Biochemist: The target is a component of DNA polymerase V, with this sequence: MSKKLPIYFSDDAWSSLQDLMGPEGKPSPTINSMLEQIVQQAELADQLRLTPVLPQSKVSIPVSLERIPAGPAFSTKDEQGKAIDLNEFLIQNPISTFIAHVDSESMLGVGLEVNDPIIIDRSIEAKHYDIVVALIDNNDSTIKRLMMTNKMSKSDIKDIFGDENYPLPQLWLKAENPEYEHIIPTENQTFVIWGVVTFNLKRLYHR

The starting minibinder is: MRLVRAALYLFLQNALEFEKYNLDPVRMEKKLKVFLALFENLYDAVKDELSEDEKQEYRLMKEFMEDEIEKEVKAAQ

Predicted complex (target, then binder):
């Protein structure tokens, strides 16, 4: 059963809708299609537990010019280095940047633990060896290392698969946990690199 | 508030795809304006049920979308 929803458009938005519909188009089908896409994005956002990165403040935080050593005492007089805002540090392009939480141990070998917050940037062109969020078939999402077979030596292939001639597609996904299988898409599987993981914001203080 | 956030995500997806693949900034601007209108209508439908924190989140999302549209108007000039 159809439902009526009053929708209010400014003159500018209404004119834009008319142009998108074209002379033979109608508002209801156009808007319904957009609303259906919104519902699909809500389902994807639930799967990925997405939060947009929307800065609410600017906080300048001093950055030491000296690195903090793991052992001996370190100098404290570098408070006068340039300051950074963490939002500016973490967010290169706000329209493309999201925060999510790790929900699997498949990348445990590189320090991604379940519930770690991660920053994902959709504007970065993924390259060989990047950690990515990928969508497989019916919106199954995963975090893996992107592997480009043409960037791998035969030694690399042998180290991972035991056979330097192991058949691989051009793009595949490497797990960084021996208990998890790599994902090698078949020709009939859909495979989309959704974004590149740029930061792991692991909380180390638990009290 | 779930569908309001989803409308923002779709807006961002369209803006990114136009920056990355599409060279028609006039059509992009028009599509983003329609998404902004839908975003505002979704918020109006639920705003009486939202906390002040959620309303502030909406204002930030709206400002962000408006800034992105203005950026595209400048690029089309």
């Amino acid at each position: 059963m159809s439902k009526k929803l009053p929708i209010y458009f400014s003159d500018d938005a209404w004119s834009s809708l008319q142009d998108l519909m074209g002379p033979e188009g109608k508002p209801s089908p156009t808007i319904n299609s957009m609303l259906e896409q919104i519902v699909q994005q809500a389902e994807l956002a639930d799967q990925l537990r997405l939060t947009p990165v929307l800065p609410q403040s600017k906080v300048s935080i001093p950055v030491s010019l000296e690195r903090i050593p793991a052992g001996p005492a370190f100098s404290t007089k570098d408070e006068q280095g340039k300051a950074i805002d963490l939002n500016e540090f973490l967010i290169q392009n706000p329209i493309s940047t999201f925060i999510a939480h790790v929900d699997s141990e498949s990348m445990l070998g590189v320090g991604l633990e379940v519930n770690d917050p991660i920053i994902i940037d959709r504007s970065i062109e993924a390259k060989h060896y990047d950690i990515v969020v990928a969508l497989i078939d019916n919106n199954d999402s995963t975090i893996k290392r992107l592997m480009m077979t043409n960037k791998m030596s035969k030694s690399d292939i042998k180290d991972i698969f035991g056979d330097e001639n192991y058949p691989l597609p051009q793009l595949w996904l490497k797990a960084e946990n021996p208990e998890y299988e790599h994902i090698i898409p078949t020709e009939n599987q859909t495979f989309v690199i959704w974004g590149v993981v740029t930061f792991n914001l692991k909380r180390l203080y638990h009290r | 508030m779930r569908l309001v956030r989803a409308a923002l995500y779709l807006f961002l997806q369209n803006a990114l795809e136009f920056e990355k693949y599409n060279l028609d900034p006039v059509r992009m601007e028009k599509k983003l304006k329609v998404f902004l209108a839908l975003f505002e209508n979704l918020y109006d439908a639920v705003k009486d049920e939202l906390s002040e924190d959620e309303k502030q989140e909406y204002r930030l999302m709206k400002e962000f979308m408006e800034d992105e549209i203005e950026k595209e108007v400048k690029a089309a000039q």

Structural biologist: All structures and shifts in binding here are predicted, not measured.

Biochemist: Quick check on A7I with L60S: gain, loss, or wash?

Structural biologist: The binder's Ala7 and Leu60 sit in helices 1 and 3, with unknown partners, since the starting design has no reliable placement on the target. The prediction is a loss, which can't be assigned to either change.

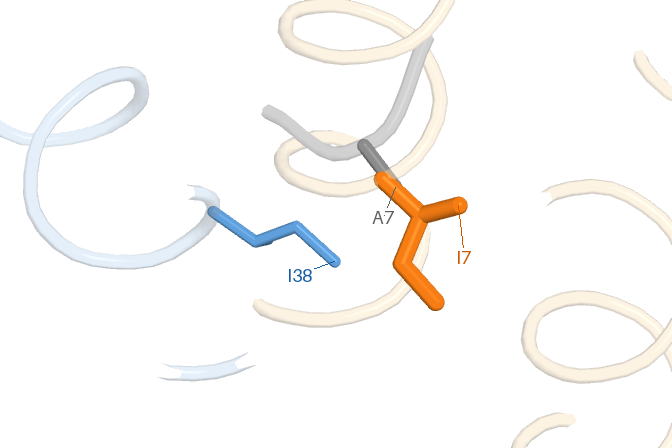
A7I near target Ile38, with the old side chain gray, the new one orange and the target blue. Each close-up shows one of several predicted models, with close polar atoms joined by dashes; some don't hold up in repeat predictions, and the text doesn't count them.

Biochemist: Can Q13E, in helix 1, be regarded as beneficial?

Structural biologist: No, it is predicted to be detrimental. A neutral amide becomes a negative charge, but there are no trustworthy contacts to explain the effect.

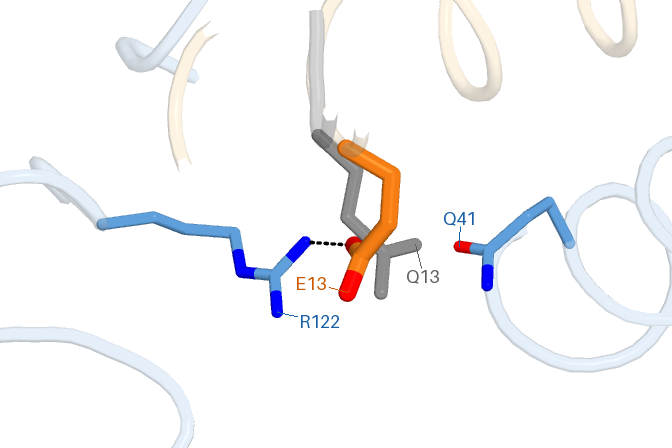
Q13E with target Gln41 and Arg122.

Biochemist: Does L38Y, in helix 2, improve binding, or is it a liability?

Structural biologist: It's a predicted liability. Tyrosine is bulkier and more polar than leucine and may fit less well, though the binder's position remains uncertain.

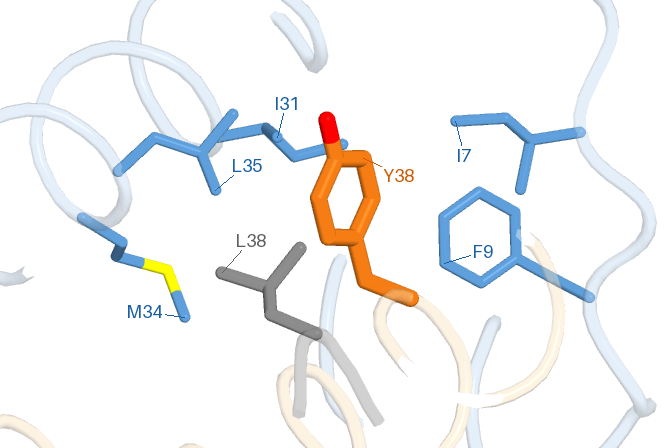
L38Y among target Ile7, Phe9, Ile31, Met34 and Leu35.

Biochemist: Could A6T with L12D, both in helix 1, give a tighter hold?

Structural biologist: No, the computed hold is looser. Both new residues generally favor helices less, which might matter, but no dependable interface shows the cause.

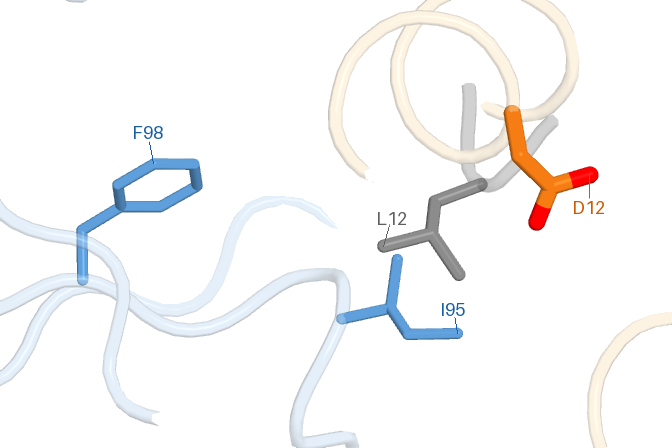
L12D with target Ile95 and Phe98.

Biochemist: Should I expect V34I with L36T, in helix 2, to boost binding?

Structural biologist: No, expect a decline. One side chain grows and the other becomes smaller and more polar, but what they touch is unresolved.

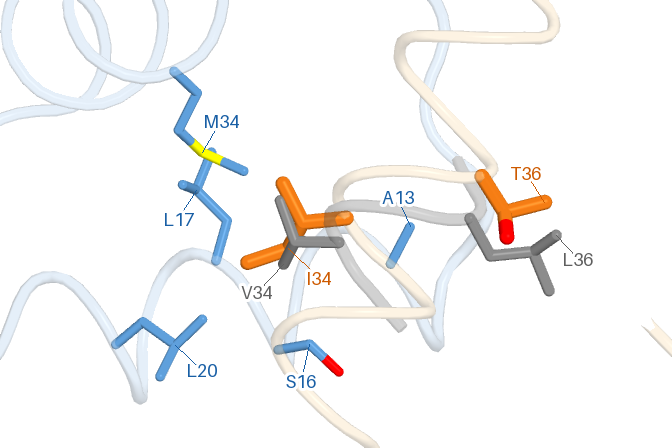
V34I and L36T with target Ala13, Ser16, Leu17, Leu20 and Met34.

Biochemist: And V34I paired with K31L, on the same helix: gain, loss, or wash?

Structural biologist: A predicted loss, again without clear contacts. Both pairs contain V34I, but it never appears alone, so its own effect is unknown.

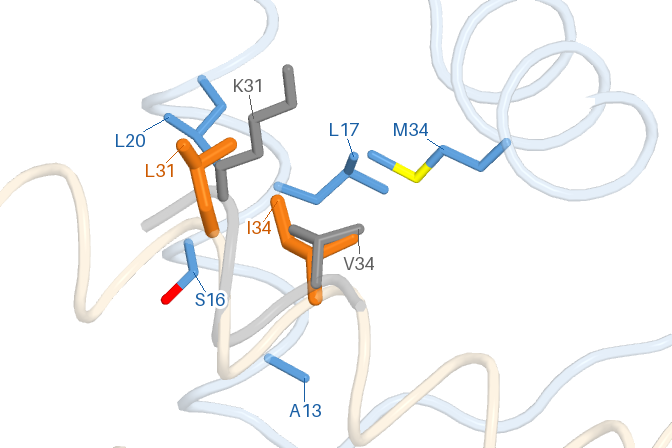
V34I and K31L with target Ala13, Ser16, Leu17, Leu20 and Met34.

Biochemist: Are L12Y and K20Q, in helix 1, beneficial for engaging the target?

Structural biologist: No, as modelled they are detrimental. They add a ring and remove a positive charge, but the complex is too uncertain to suggest a reason.

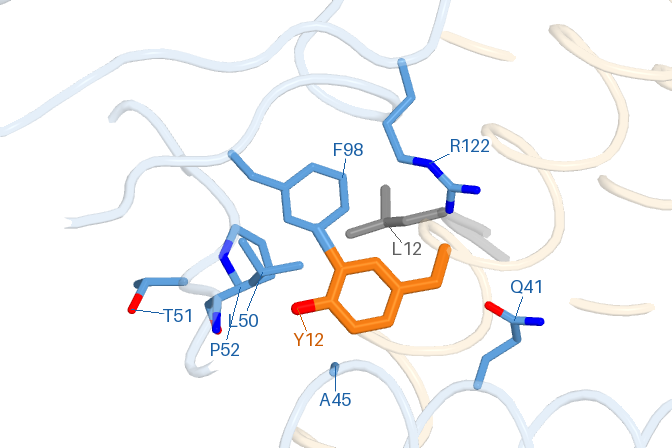
L12Y, with the old binder overlaid on the new pose, near target residues including Leu50, Pro52 and Phe98.

Biochemist: Do R2L and A15S in helix 1, plus A37L in helix 2, help or hinder?

Structural biologist: Together they are a predicted liability, with no settled binding geometry to say why. The starting sequence remains the best design so far.

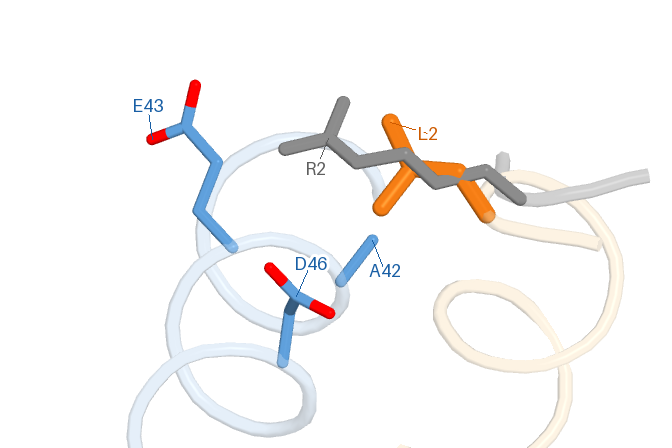
R2L with target Ala42, Glu43 and Asp46.

Biochemist: Could E68Y tighten the hold?

Structural biologist: Glu68, in the binder's helix 3, has no identifiable partner. With tyrosine, the predicted hold is far tighter. The binder now takes a definite position, with Tyr68 against target Ile95. That hydrophobic loop residue probably suits an aromatic ring better than a carboxylate. This change carries forward.

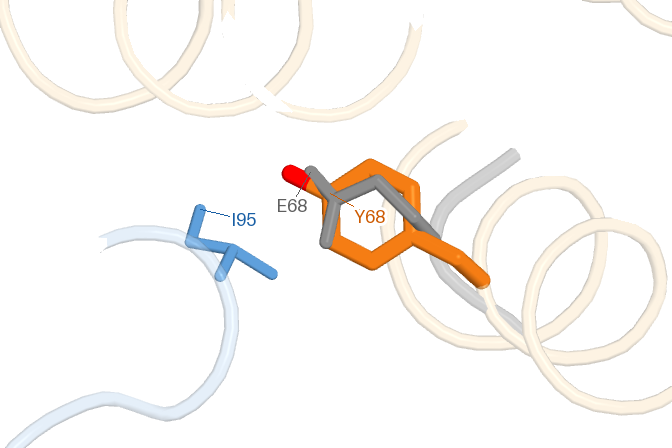
E68Y beside target Ile95.

Biochemist: Should I expect a boost from F35I with L60N?

Structural biologist: The binder's Phe35, in helix 2, rests on target Met34, while its Leu60 only grazes target Gln56. A boost is predicted, and both changes are kept.

Asn60 packs against Gln56 and hydrogen-bonds to it, whereas Ile35 hardly reaches Met34. Elsewhere, binder Ala15 meets target Ile95, binder Leu38 meets target Ile38, and binder Glu19 hydrogen-bonds to target Asn93. Binder Arg2 and Leu10 lose packing against target Asp46 and Gln41, respectively. The amide pairing or a small reseating may help, but the two changes can't be separated.

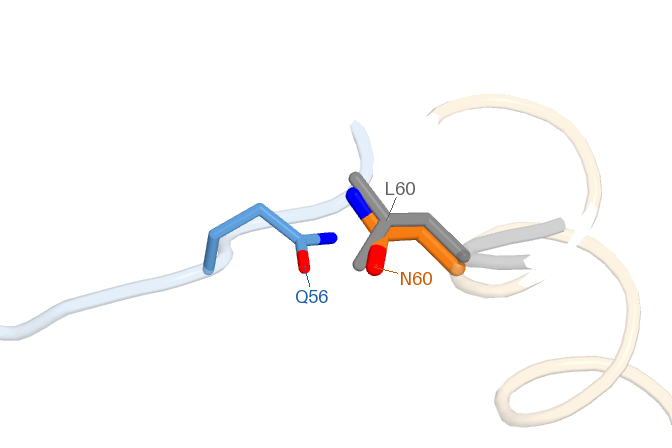
L60N beside target Gln56.

Biochemist: L38M: gain, loss, or wash?

Structural biologist: Binder Leu38 nestles among target Ile31, Met34 and Ile38. Replacing it gives a large predicted loss, so leucine stays. Methionine keeps the latter two contacts but loses Ile31. Since tyrosine also fares worse here, this hydrophobic patch seems to prefer leucine's compact, branched shape.

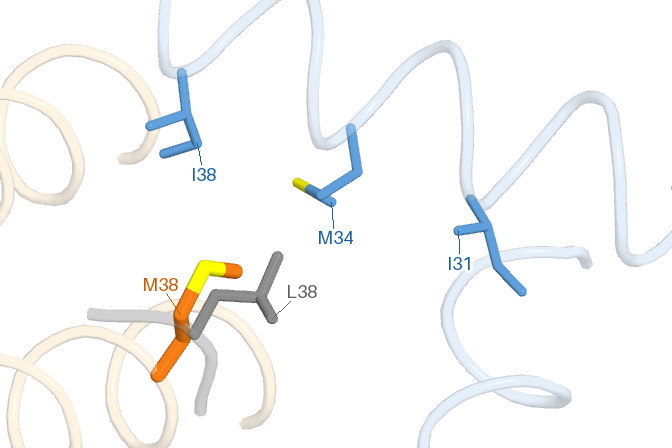
L38M among target Ile31, Met34 and Ile38.

Biochemist: Can K33V be regarded as beneficial?

Structural biologist: Lys33, in the binder's helix 2, lies against target Asp12 and forms a salt bridge with it. The change is predicted to be inconsequential and isn't kept. Valine touches target Ala13 and Ser16 instead, so the new packing may roughly offset the lost charge pair.

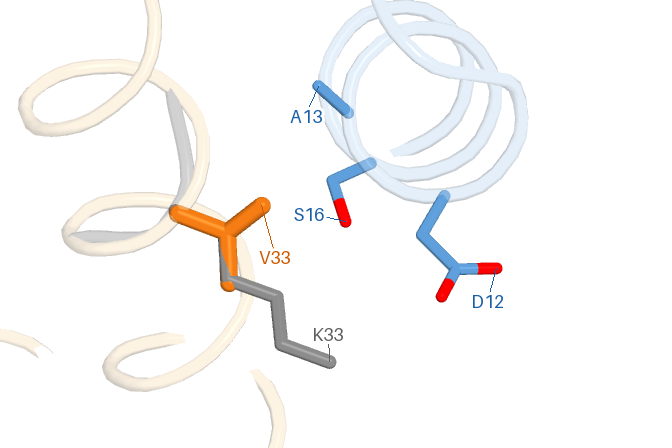
K33V with target Asp12, Ala13 and Ser16.

Biochemist: Do L8A, Y9T and F64I improve binding, or are they a liability?

Structural biologist: In the binder's helix 1, Leu8 touches target Pro52, while Tyr9 spans target Gln41, Ala45, Pro52 and Phe98 and hydrogen-bonds to the backbone of target Leu50. Its Phe64, in helix 3, covers target Leu54 and Ile95. The variant is a severe predicted liability and is dropped.

Ala8 has no steady partner, Thr9 keeps only Gln41 and Phe98, and Ile64 only Leu54. Binder Ala15 and Glu19 also leave Ile95, and Glu19 loses its bond to target Asn93, though binder Arg2 regains packing on target Asp46. The smaller side chains probably leave hydrophobic surface uncovered, but each one's share is unknown.

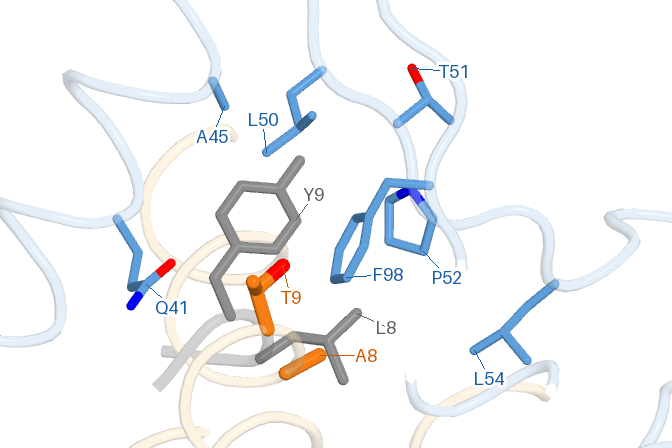
Y9T and L8A with target residues including Gln41, Ala45, Leu50, Pro52 and Phe98.

Biochemist: Could R2M with V34Y give a tighter hold?

Structural biologist: Binder Arg2 touches target Ala42 and forms a salt bridge with Asp46. Binder Val34 sits among target Ser16, Leu17, Leu20 and Met34. The modelled hold becomes far looser, so neither change stays.

Met2 keeps Ala42 but cannot make the salt bridge, and Tyr34 loses Leu17. Binder Ala7, Arg27 and Lys30 lose packing on target Ile38, Leu20 and Ser16, respectively, although binder Leu10 reaches target Met34. The ring may wedge the helices apart, and the missing charge could also matter.

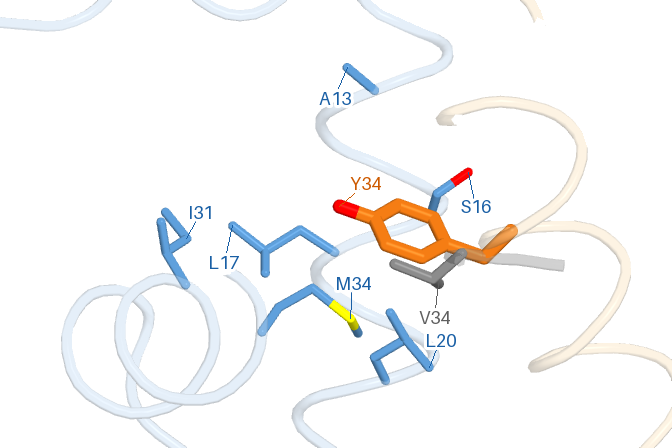
V34Y with target residues including Ser16, Leu17, Leu20 and Met34.

Biochemist: Should I expect L8W, K33I and N60Y to boost binding?

Structural biologist: In the best design so far, Leu8 touches target Pro52, Lys33 pairs with target Asp12, and Asn60 hydrogen-bonds to target Gln56. The prediction is a boost, and all three changes carry forward.

Trp8 leans on target Leu54, and Ile33 contacts target Asp12, Ala13 and Ser16. Tyr60 lies along target Leu54, Pro55 and Gln56, hydrogen-bonding to the Pro55 backbone. Binder Arg5 picks up target Pro52, and binder Leu10 regains target Gln41. Binder Tyr9 leaves Pro52 and trades its hydrogen bond to target Leu50 for packing, while binder Glu19 loses its bond to target Asn93. Broader aromatic coverage of the loop plausibly helps, though no change is isolated.

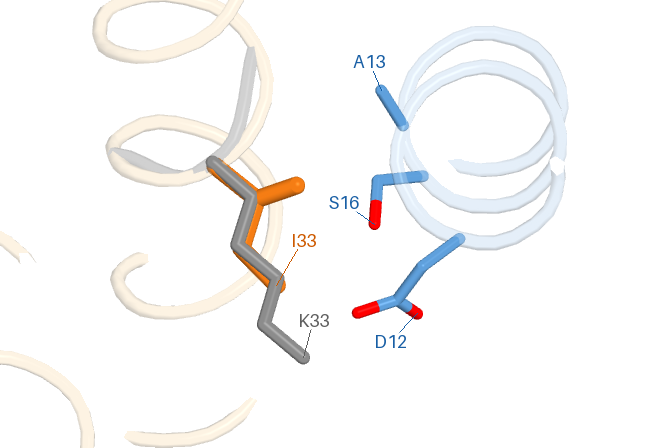
K33I with target Asp12, Ala13 and Ser16.

Biochemist: Quick check on A7T: gain, loss, or wash?

Structural biologist: Binder Ala7 touches target Ile38. The prediction is a wash, and alanine stays. Threonine keeps that contact while binder Leu38 loses its own with Ile38, so the extra bulk seems to bring no net benefit.

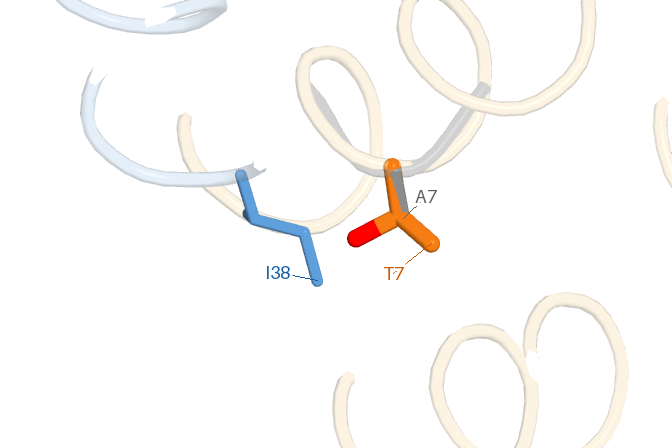
A7T beside target Ile38.

Biochemist: Which design is best overall?

Structural biologist: The one carrying L8W, K33I, F35I, L60Y and E68Y relative to the start. Its predicted binding is far better, and its interface is modelled with confidence.

Its sequence is: MRLVRAAWYLFLQNALEFEKYNLDPVRMEKKLIVILALFENLYDAVKDELSEDEKQEYRYMKEFMEDYIEKEVKAAQ

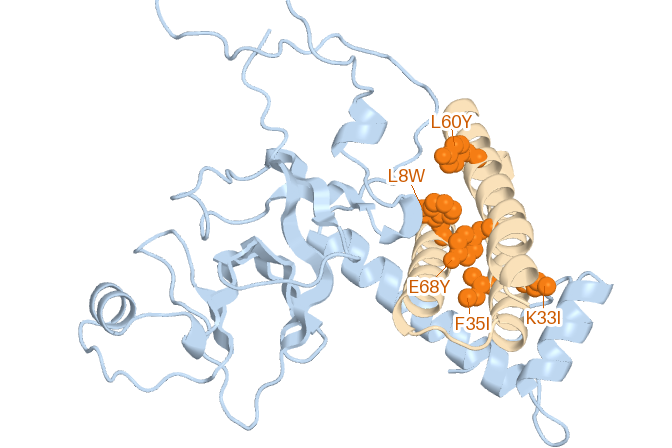
The whole final complex, with the target pale blue, the binder pale orange and side chains that differ from the start as orange spheres.

Biochemist: What does this target want from a binder?

Structural biologist: The predictions favor large, mostly aromatic side chains against its hydrophobic loops. The clearest case is binder Tyr68, in place of glutamate, on target Ile95. Binder Phe64 shares that residue, Trp8 and Tyr60 cover target Leu54, and Tyr9 reaches target Leu50 and Phe98, although support for those four comes from combined changes.

Against the target's helices, they favor compact, branched side chains: binder Leu38 by target Ile31, Met34 and Ile38, and probably binder Val34 by target Leu17 and Leu20. Polar pairs complete the modelled interface, with binder Arg2 and Lys30 forming salt bridges to target Asp46 and Asp19, and binder Gln13 hydrogen-bonding to target Arg122. The salt bridge from binder position 33 looks dispensable.

The predictions argue against methionine or tyrosine at binder position 38, shrinking positions 8, 9 and 64 together, and combining a bulky residue at 34 with the loss of Arg2.